Minibinder design against an Alteromonas Rha family transcriptional regulator

The starting design is a helical minibinder of 78 residues that lays its third helix along a helical surface of the target, an Rha family transcriptional regulator from Alteromonas.

Target sequence: MKTKKCSIELKNLHKLDDAMREFSRSARLDLEAPRIGTTANVLRNKLNPDQEFHKLSLLETVNLSANTGDMSLFHAALSMLGYDCHKVNDGPSAEQLISQVLHSASASGKVTALFDQANEDQHIDEDERNSLIKATEEAIQKLQSLRSSLFKKELA

Starting binder: SLREALYRLKRALMRVAKSVASRTGSEEARPAEEQAKRMEEAFRENDGDDDDDEEDDVELVVDELIRFLSKVLEFLRD

Modelled complex:
Amino acid sequence: MKTKKCSIELKNLHKLDDAMREFSRSARLDLEAPRIGTTANVLRNKLNPDQEFHKLSLLETVNLSANTGDMSLFHAALSMLGYDCHKVNDGPSAEQLISQVLHSASASGKVTALFDQANEDQHIDEDERNSLIKATEEAIQKLQSLRSSLFKKELA
Amino acid sequence: SLREALYRLKRALMRVAKSVASRTGSEEARPAEEQAKRMEEAFRENDGDDDDDEEDDVELVVDELIRFLSKVLEFLRD
């Protein structure tokens, strides 16, 4: 029994118990219990790691986490498994997208400015051509980055 | 706003298209110039009474701009 093989060795064996006790102490169980279809007394027992006949289900843990915004139960459980959790990135924010569009516009405007400057004497010399190539490459790079960000927003 | 930022980008690239077209007259610049003219016309119609951000496909616009600038780059490397 002591030598049962597991694919993952558990660590920090008291972390979940401690998190359950802390959650029970800090949360408003009278408010949260009805939101998951139970009573405050039943929920308190489910959050007591010493209770043999009351256990918190995974779905109840998800709903408690979503309703309170407190991820401590999941952080503790995953820590026992040697894992961590982070909020999934929902893709770029609207503010980030606006910033990327403005940077793309600035880079494109540089191409325009260099072209107007070079075109004043009706020919483009080698230095002007190289500056235009570099500016055009930068504008393309900014637009490709923006396209990638738009794609990530659709997948999220 | 994202719509204002896209408008600035569209205007910047329409000016690039005009500069390239006036310089070269090449077939490679003509499709980009025509696209810029269509975008300019569509923008005037939308600017008058458009509150719908979904009316233009932002990804399609960005793809067209990348393609346009890639043609400019090819012209410059010739």

Binder Val62, Leu65, Ile66, Leu69, Leu73 and Leu76 form a nonpolar stripe against target residues including Leu132, Ile133, Ile140 and Leu143. Binder Asp63 and Arg77 form salt bridges with target Arg147 and Glu137, respectively. None of these binders has been made or tested, and all structures and outcomes are computed. Each variant is built on the best design so far, the incumbent, and every substitution is in the binder.

With Leu9 to Met and Leu13 to Lys, the predicted hold on the target is about as firm as the starting design's. Both helix 1 leucines only graze target Ser108. Met9 reaches target Val101, Ser104 and Leu143, while Lys13 finds no lasting partner. The added packing brings no net gain, and neither substitution is kept.

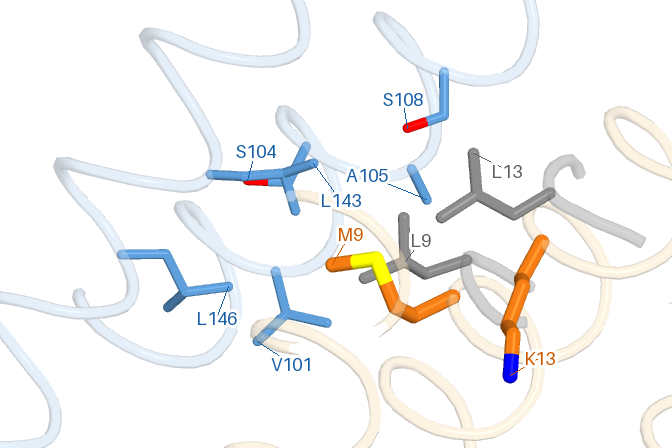
Leu9 to Met and Leu13 to Lys near target Val101, Ser104, Ser108 and Leu143, with old side chains gray, new ones orange and target residues blue. Each close-up shows one of several predicted models, with close polar atoms joined by dashes; a bond that most other predictions lack is treated as absent in the text.

Ser1 to Thr, Leu2 to Asp and Leu69 to Ala together probably impair recognition of the target. The model cannot place this variant reliably. The first two positions have no stable contacts to lose, whereas Leu69 rests on target Thr136, Ala139 and Ile140, so shortening it is the likeliest cause.

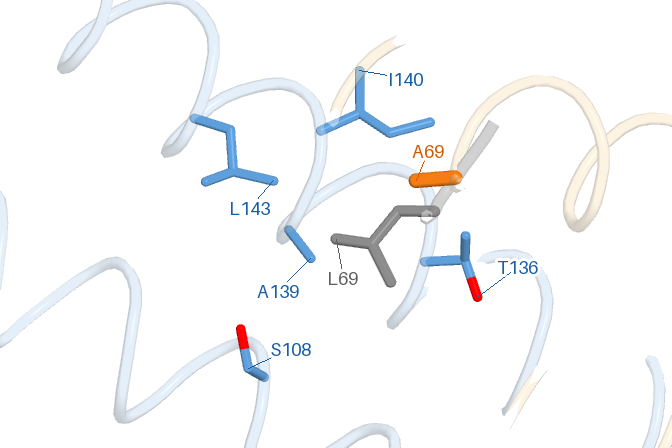
Leu69 to Ala beside target Thr136, Ala139 and Ile140.

The binder bearing Ser22 to Ile, Asp63 to Glu and Asp78 to Gln is predicted to engage the target more tightly, and becomes the incumbent. Glu63 keeps the salt bridge to target Arg147, perhaps more comfortably with its longer side chain. Terminal Gln78 now brushes target Arg129, and position 22 stays off the target. These small contact changes do not show which substitution helps.

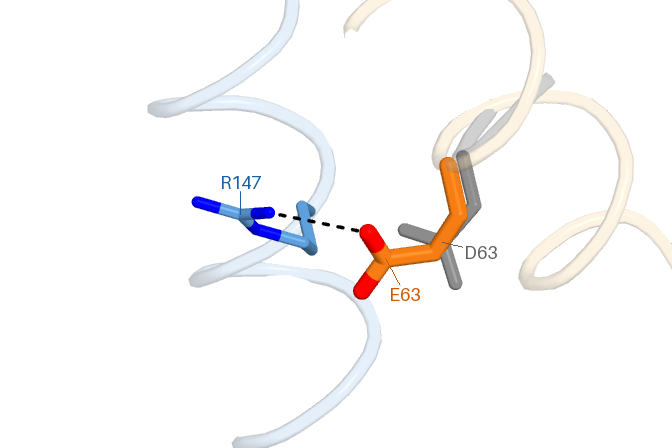
Asp63 to Glu beside target Arg147.

Ile66 to Val with Val72 to Asp loosens the modelled hold. Ile66 lies against target Leu143, Gln144 and Arg147, and the shorter valine no longer reaches the arginine. Asp72 gives up a light touch on target Thr136 and puts a charge beside the nonpolar stripe. Either could be costly.

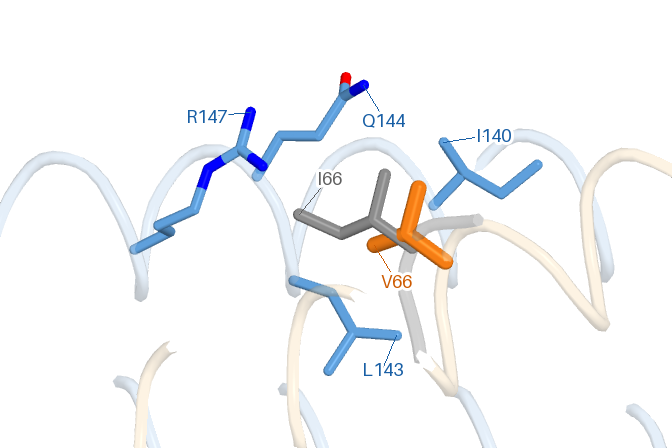
Ile66 to Val among target Ile140, Leu143, Gln144 and Arg147.

Per the model, Ala5 to Val and Leu9 to Ile probably leave recognition intact. In the incumbent, Ala5 meets target Val101 and Leu102, and Leu9 meets target Val101, Ser104 and Ala105. The replacements retain only a glancing contact between Ile9 and target Ser108, which suggests that this end of helix 1 contributes little. The incumbent stays.

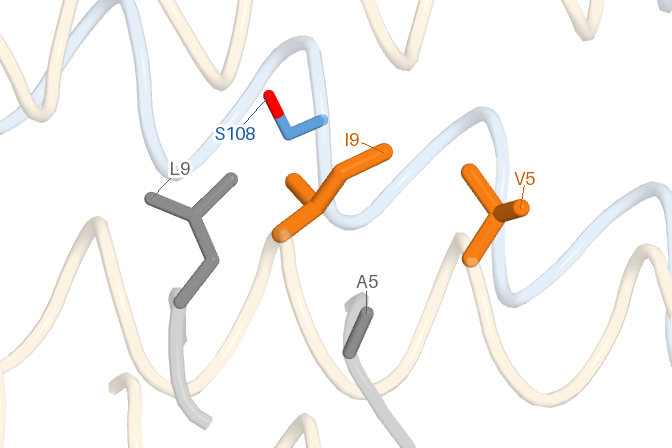
Leu9 to Ile and Ala5 to Val near target Ser108, with the old binder laid onto the new pose.

A binder with Val16 to Ala and Val62 to Thr is expected to engage about as tightly as the incumbent, and is not adopted. Threonine has nearly the shape of valine and preserves its packing on target Leu143, Leu146 and Arg147. Ala16 loses target Ser108, but binder Leu13 picks up target Ser104 and Ala105, possibly compensating.

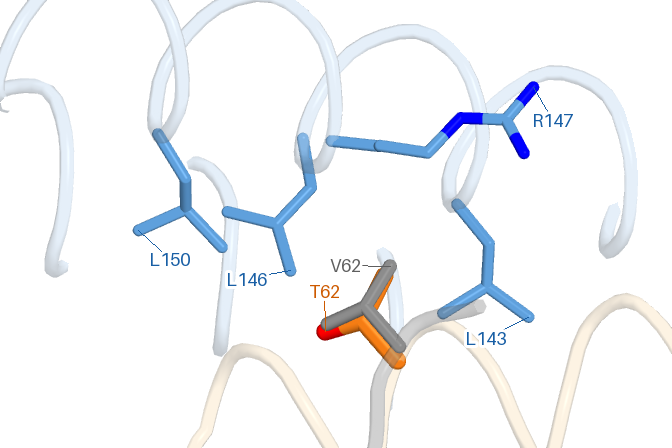
Val62 to Thr among target Leu143, Leu146, Arg147 and Leu150.

The variant combining Leu2 to Phe, Val20 to Ala and Leu76 to Val has a looser predicted hold. Position 2 trades target Ile98 for Leu97 and Val101, and Ala20 gains target Phe115. Val76 keeps the leucine's packing on target Leu132 and Ile133 and its backbone hydrogen bond to target Arg129. The contacts do not explain the decline.

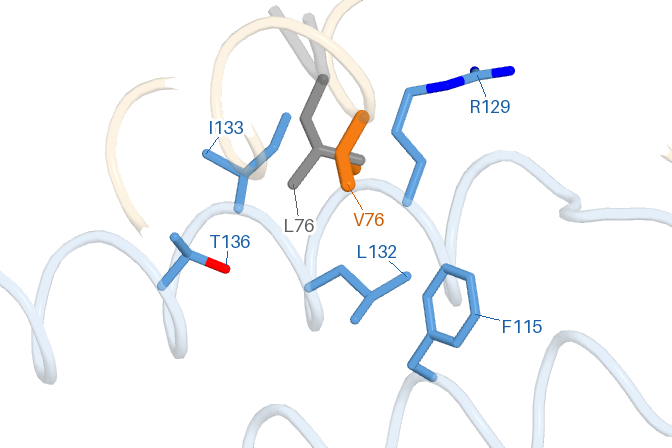
Leu76 to Val near target Phe115, Arg129, Leu132 and Ile133.

Ile66 to Asn with Ser70 to Leu probably impairs recognition severely. No dependable bound structure emerges. Asparagine puts a polar amide where isoleucine covers target Leu143, and leucine adds bulk where serine just reaches target Ile140. Lost nonpolar packing and crowding are both plausible causes.

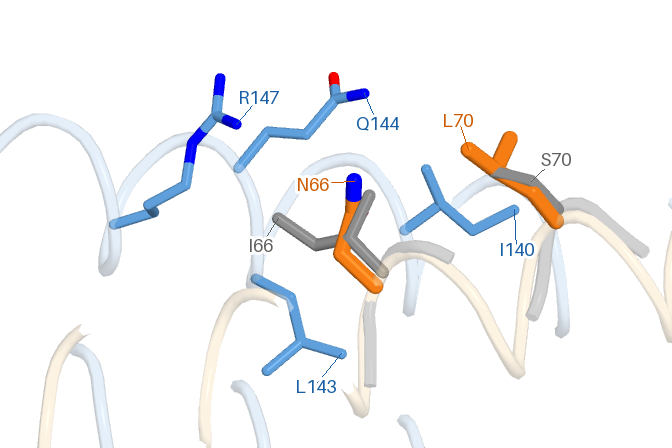
Ile66 to Asn and Ser70 to Leu facing target Ile140, Leu143, Gln144 and Arg147.

Carrying Val16 to Leu and Val62 to Tyr, the binder is predicted to engage far less tightly. Its position on the target becomes uncertain. Val16 sits against target Ser108, and Val62 against target Leu143, Leu146 and Arg147. Since alanine and threonine are tolerated at these respective positions, one or both sites probably lack room for a larger residue.

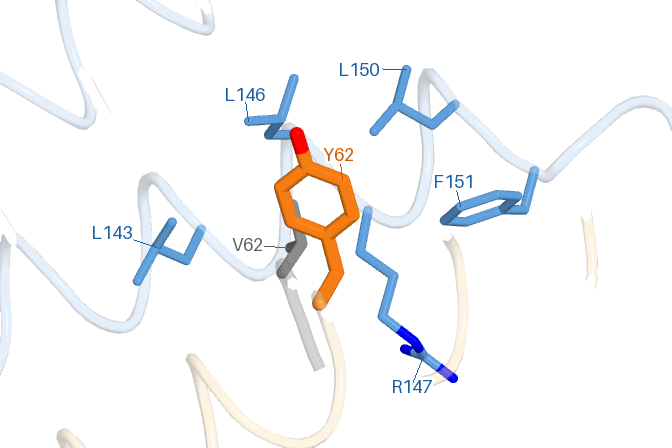
Val62 to Tyr among target Leu143, Leu146, Arg147, Leu150 and Phe151.

With Glu63 to Phe and Gln78 to Arg, the computed hold is looser. Phenylalanine still lies on target Arg147 but cannot form the salt bridge. Arg78 skims target Arg129 as the glutamine does, now bringing like charges together. Both changes plausibly worsen the charge match.

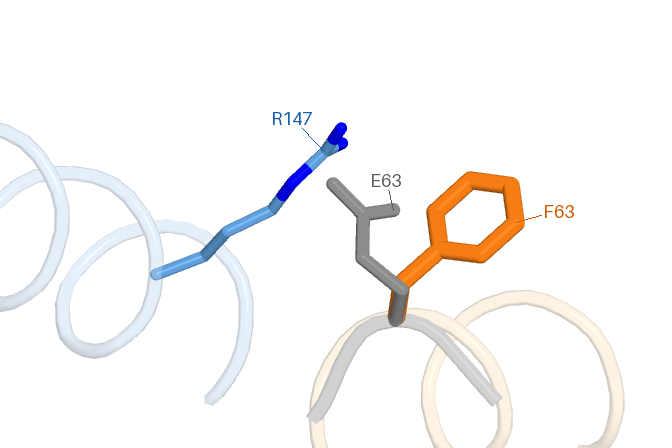
Glu63 to Phe beside target Arg147.

Arg15 to Glu and Arg23 to Ile probably enhance recognition, and this variant becomes the incumbent. Glu15 settles onto target Thr112, which the arginine hardly reaches. Ile23 gives up contact with target Asn119 and a salt bridge to target Asp116 but stays on target Phe115, where binder Ser19 and Ile22 now join it. Better covering of that aromatic ring may outweigh the lost charge pair, though Glu15 could also be responsible.

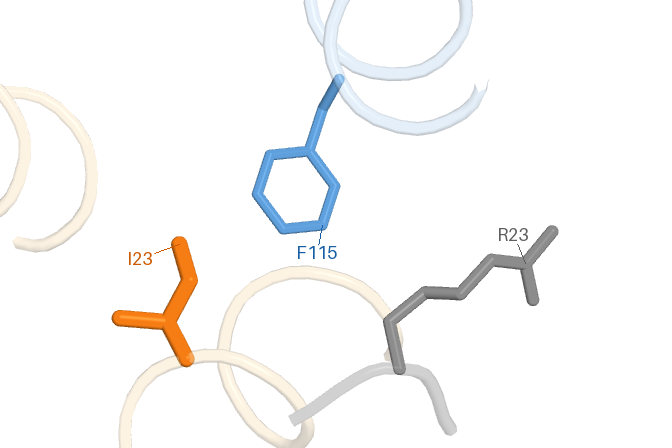
Arg23 to Ile beside target Phe115, with the old binder laid onto the new pose.

The binder with Ile23 to Gln and Ser70 to Ala is modelled as engaging far less tightly. Ala70 touches target Ile140 as lightly as serine does, but Gln23 leaves target Phe115, and binder Ile22 loses the ring too. This points to the packing around Phe115, which isoleucine, and perhaps arginine's long aliphatic stem, supply better than glutamine.

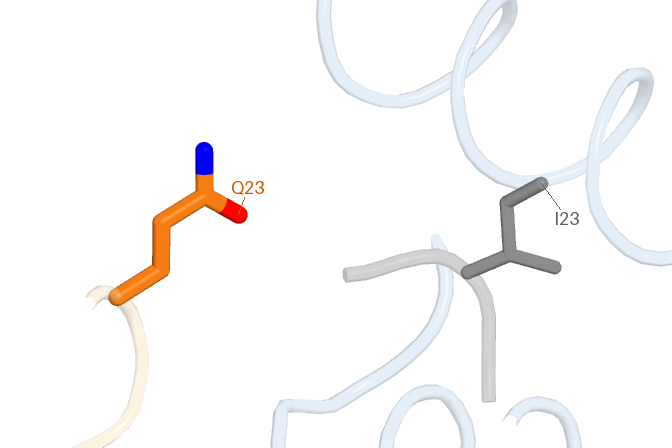
Ile23 to Gln, with the old binder laid onto the new pose and no target residue close enough to draw.

Ile66 to Met, Leu76 to Ala and Arg77 to Leu give a much looser predicted hold. The model finds no trustworthy placement. The substitutions replace the branched side chain on target Leu143, trim the leucine on target Leu132 and Ile133, and remove the charge that pairs with target Glu137. Their separate effects cannot be told apart.

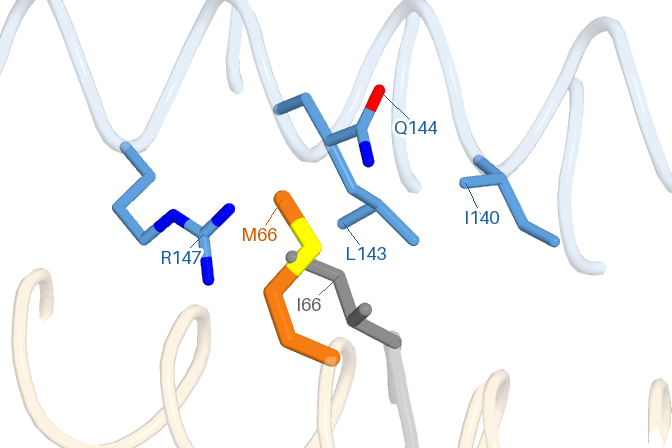
Ile66 to Met near target Ile140, Leu143, Gln144 and Arg147, with the variant laid onto the earlier design's pose.

In the model, Ala12 to Val with Glu15 to Asn probably impairs recognition. Val12 adds target Ser108 to the existing contact with Ala105, while Asn15 nearly loses target Thr112. Elsewhere, binder Ile22 leaves target Phe115 and binder Leu69 leaves target Val111, although other contacts form, including binder Val72 on Phe115. The helices may be reseating less favorably, but these mixed changes give no clear cause.

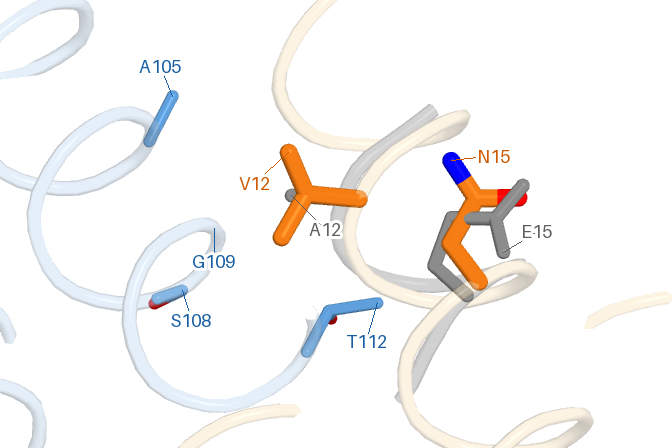
Ala12 to Val and Glu15 to Asn along target Ala105, Ser108, Gly109 and Thr112.

A binder bearing Glu63 to Tyr and Leu69 to Val is expected to engage far less tightly. Its bound position is unresolved. Tyrosine cannot make the salt bridge to target Arg147, and valine shortens a side chain that spans target Val111, Thr136, Ala139 and Ile140. Both fit the earlier declines in variants with Phe63 or Ala69.

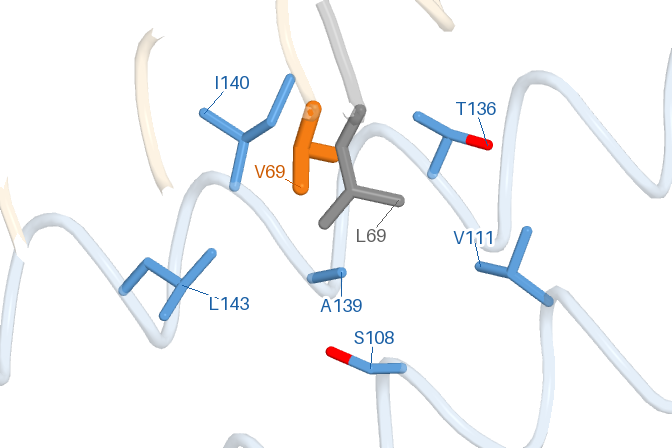
Leu69 to Val among target Val111, Thr136, Ala139 and Ile140.

With Glu55 to Asp and Leu65 to Ile, the predicted hold is much looser. The shorter Asp55 loses target Lys153, and Ile65 keeps only a trace of the leucine's packing on target Leu143. Binder Val58 leaves target Leu150, and binder Ser19 and Ile22 leave target Phe115, despite new helix 1 contacts elsewhere. Isoleucine's branching next to the backbone may disturb how helix 3 sits.

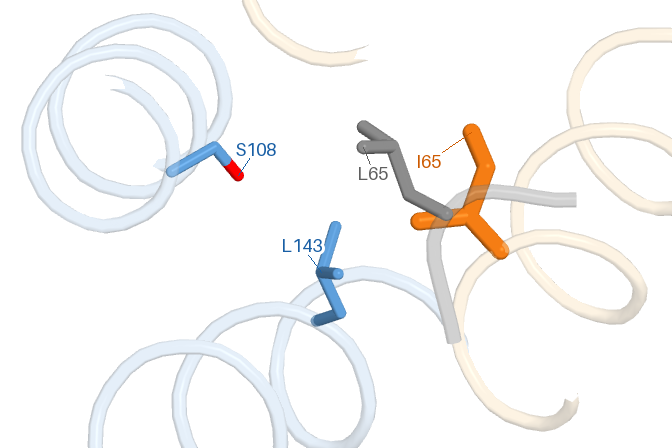
Leu65 to Ile near target Ser108 and Leu143.

Tyr7 to Arg and Leu65 to Ala probably enhance recognition, making this variant the incumbent. Position 7 is off the target before and after, and Ala65 still contacts target Leu143. Binder Leu2 gains target Leu97, and binder Val16 gains target Val111 and a backbone hydrogen bond to target Thr112. Meanwhile, binder Ile22 loses target Phe115, and binder Leu69 loses target Val111 and Thr136. A small, helix-friendly alanine may allow a closer fit that isoleucine obstructs, though Arg7 could contribute indirectly.

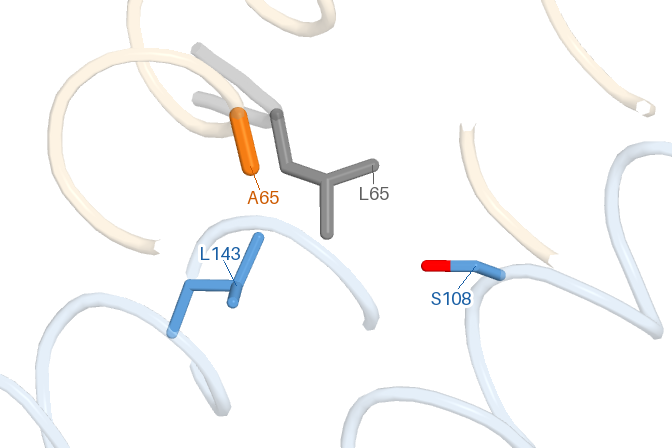
Leu65 to Ala near target Ser108 and Leu143.

This last variant is the best overall, with a confidently modelled interface and far better predicted binding than the start. It carries Tyr7 to Arg, Arg15 to Glu, Ser22 to Ile, Arg23 to Ile, Asp63 to Glu, Leu65 to Ala and Asp78 to Gln.

Final binder: SLREALRRLKRALMEVAKSVAIITGSEEARPAEEQAKRMEEAFRENDGDDDDDEEDDVELVVEEAIRFLSKVLEFLRQ

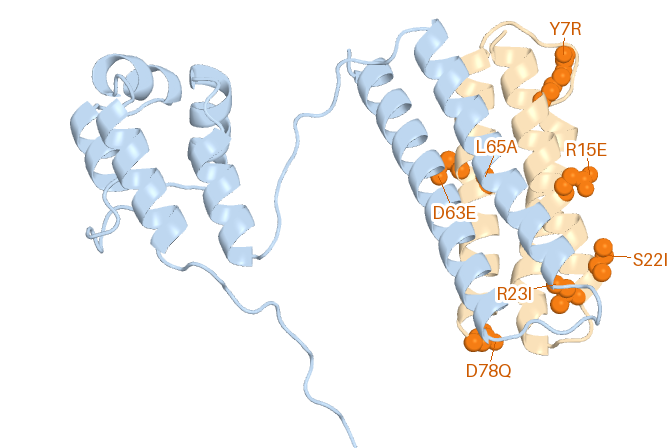
The final complex, with the target pale blue, the binder pale orange and side chains that differ from the start as orange spheres.

The predictions favor a binder that covers the target's nonpolar surface with two helices, although no substitution was tried alone. Helix 3 carries the core: a valine-sized residue at 62 and isoleucine at 66 over target Leu143 and Arg147, leucines at 69 and 73 over target Ile140, and leucine at 76 over target Leu132 and Ile133. Alanine suits position 65. Around this core, the favored charges are Glu55, Glu63 and Arg77, opposite target Lys153, Arg147 and Glu137. On helix 1, the predictions favor Glu15 against target Thr112, a compact residue at 16 and nonpolar Ile23 on target Phe115, while positions 5, 9 and 13 appear more forgiving. They argue against enlarging 16 and 62, placing isoleucine at 65, replacing Ile66, shortening Leu69 or Leu76, putting glutamine at 23, or trading the salt bridge at 63 for an aromatic ring.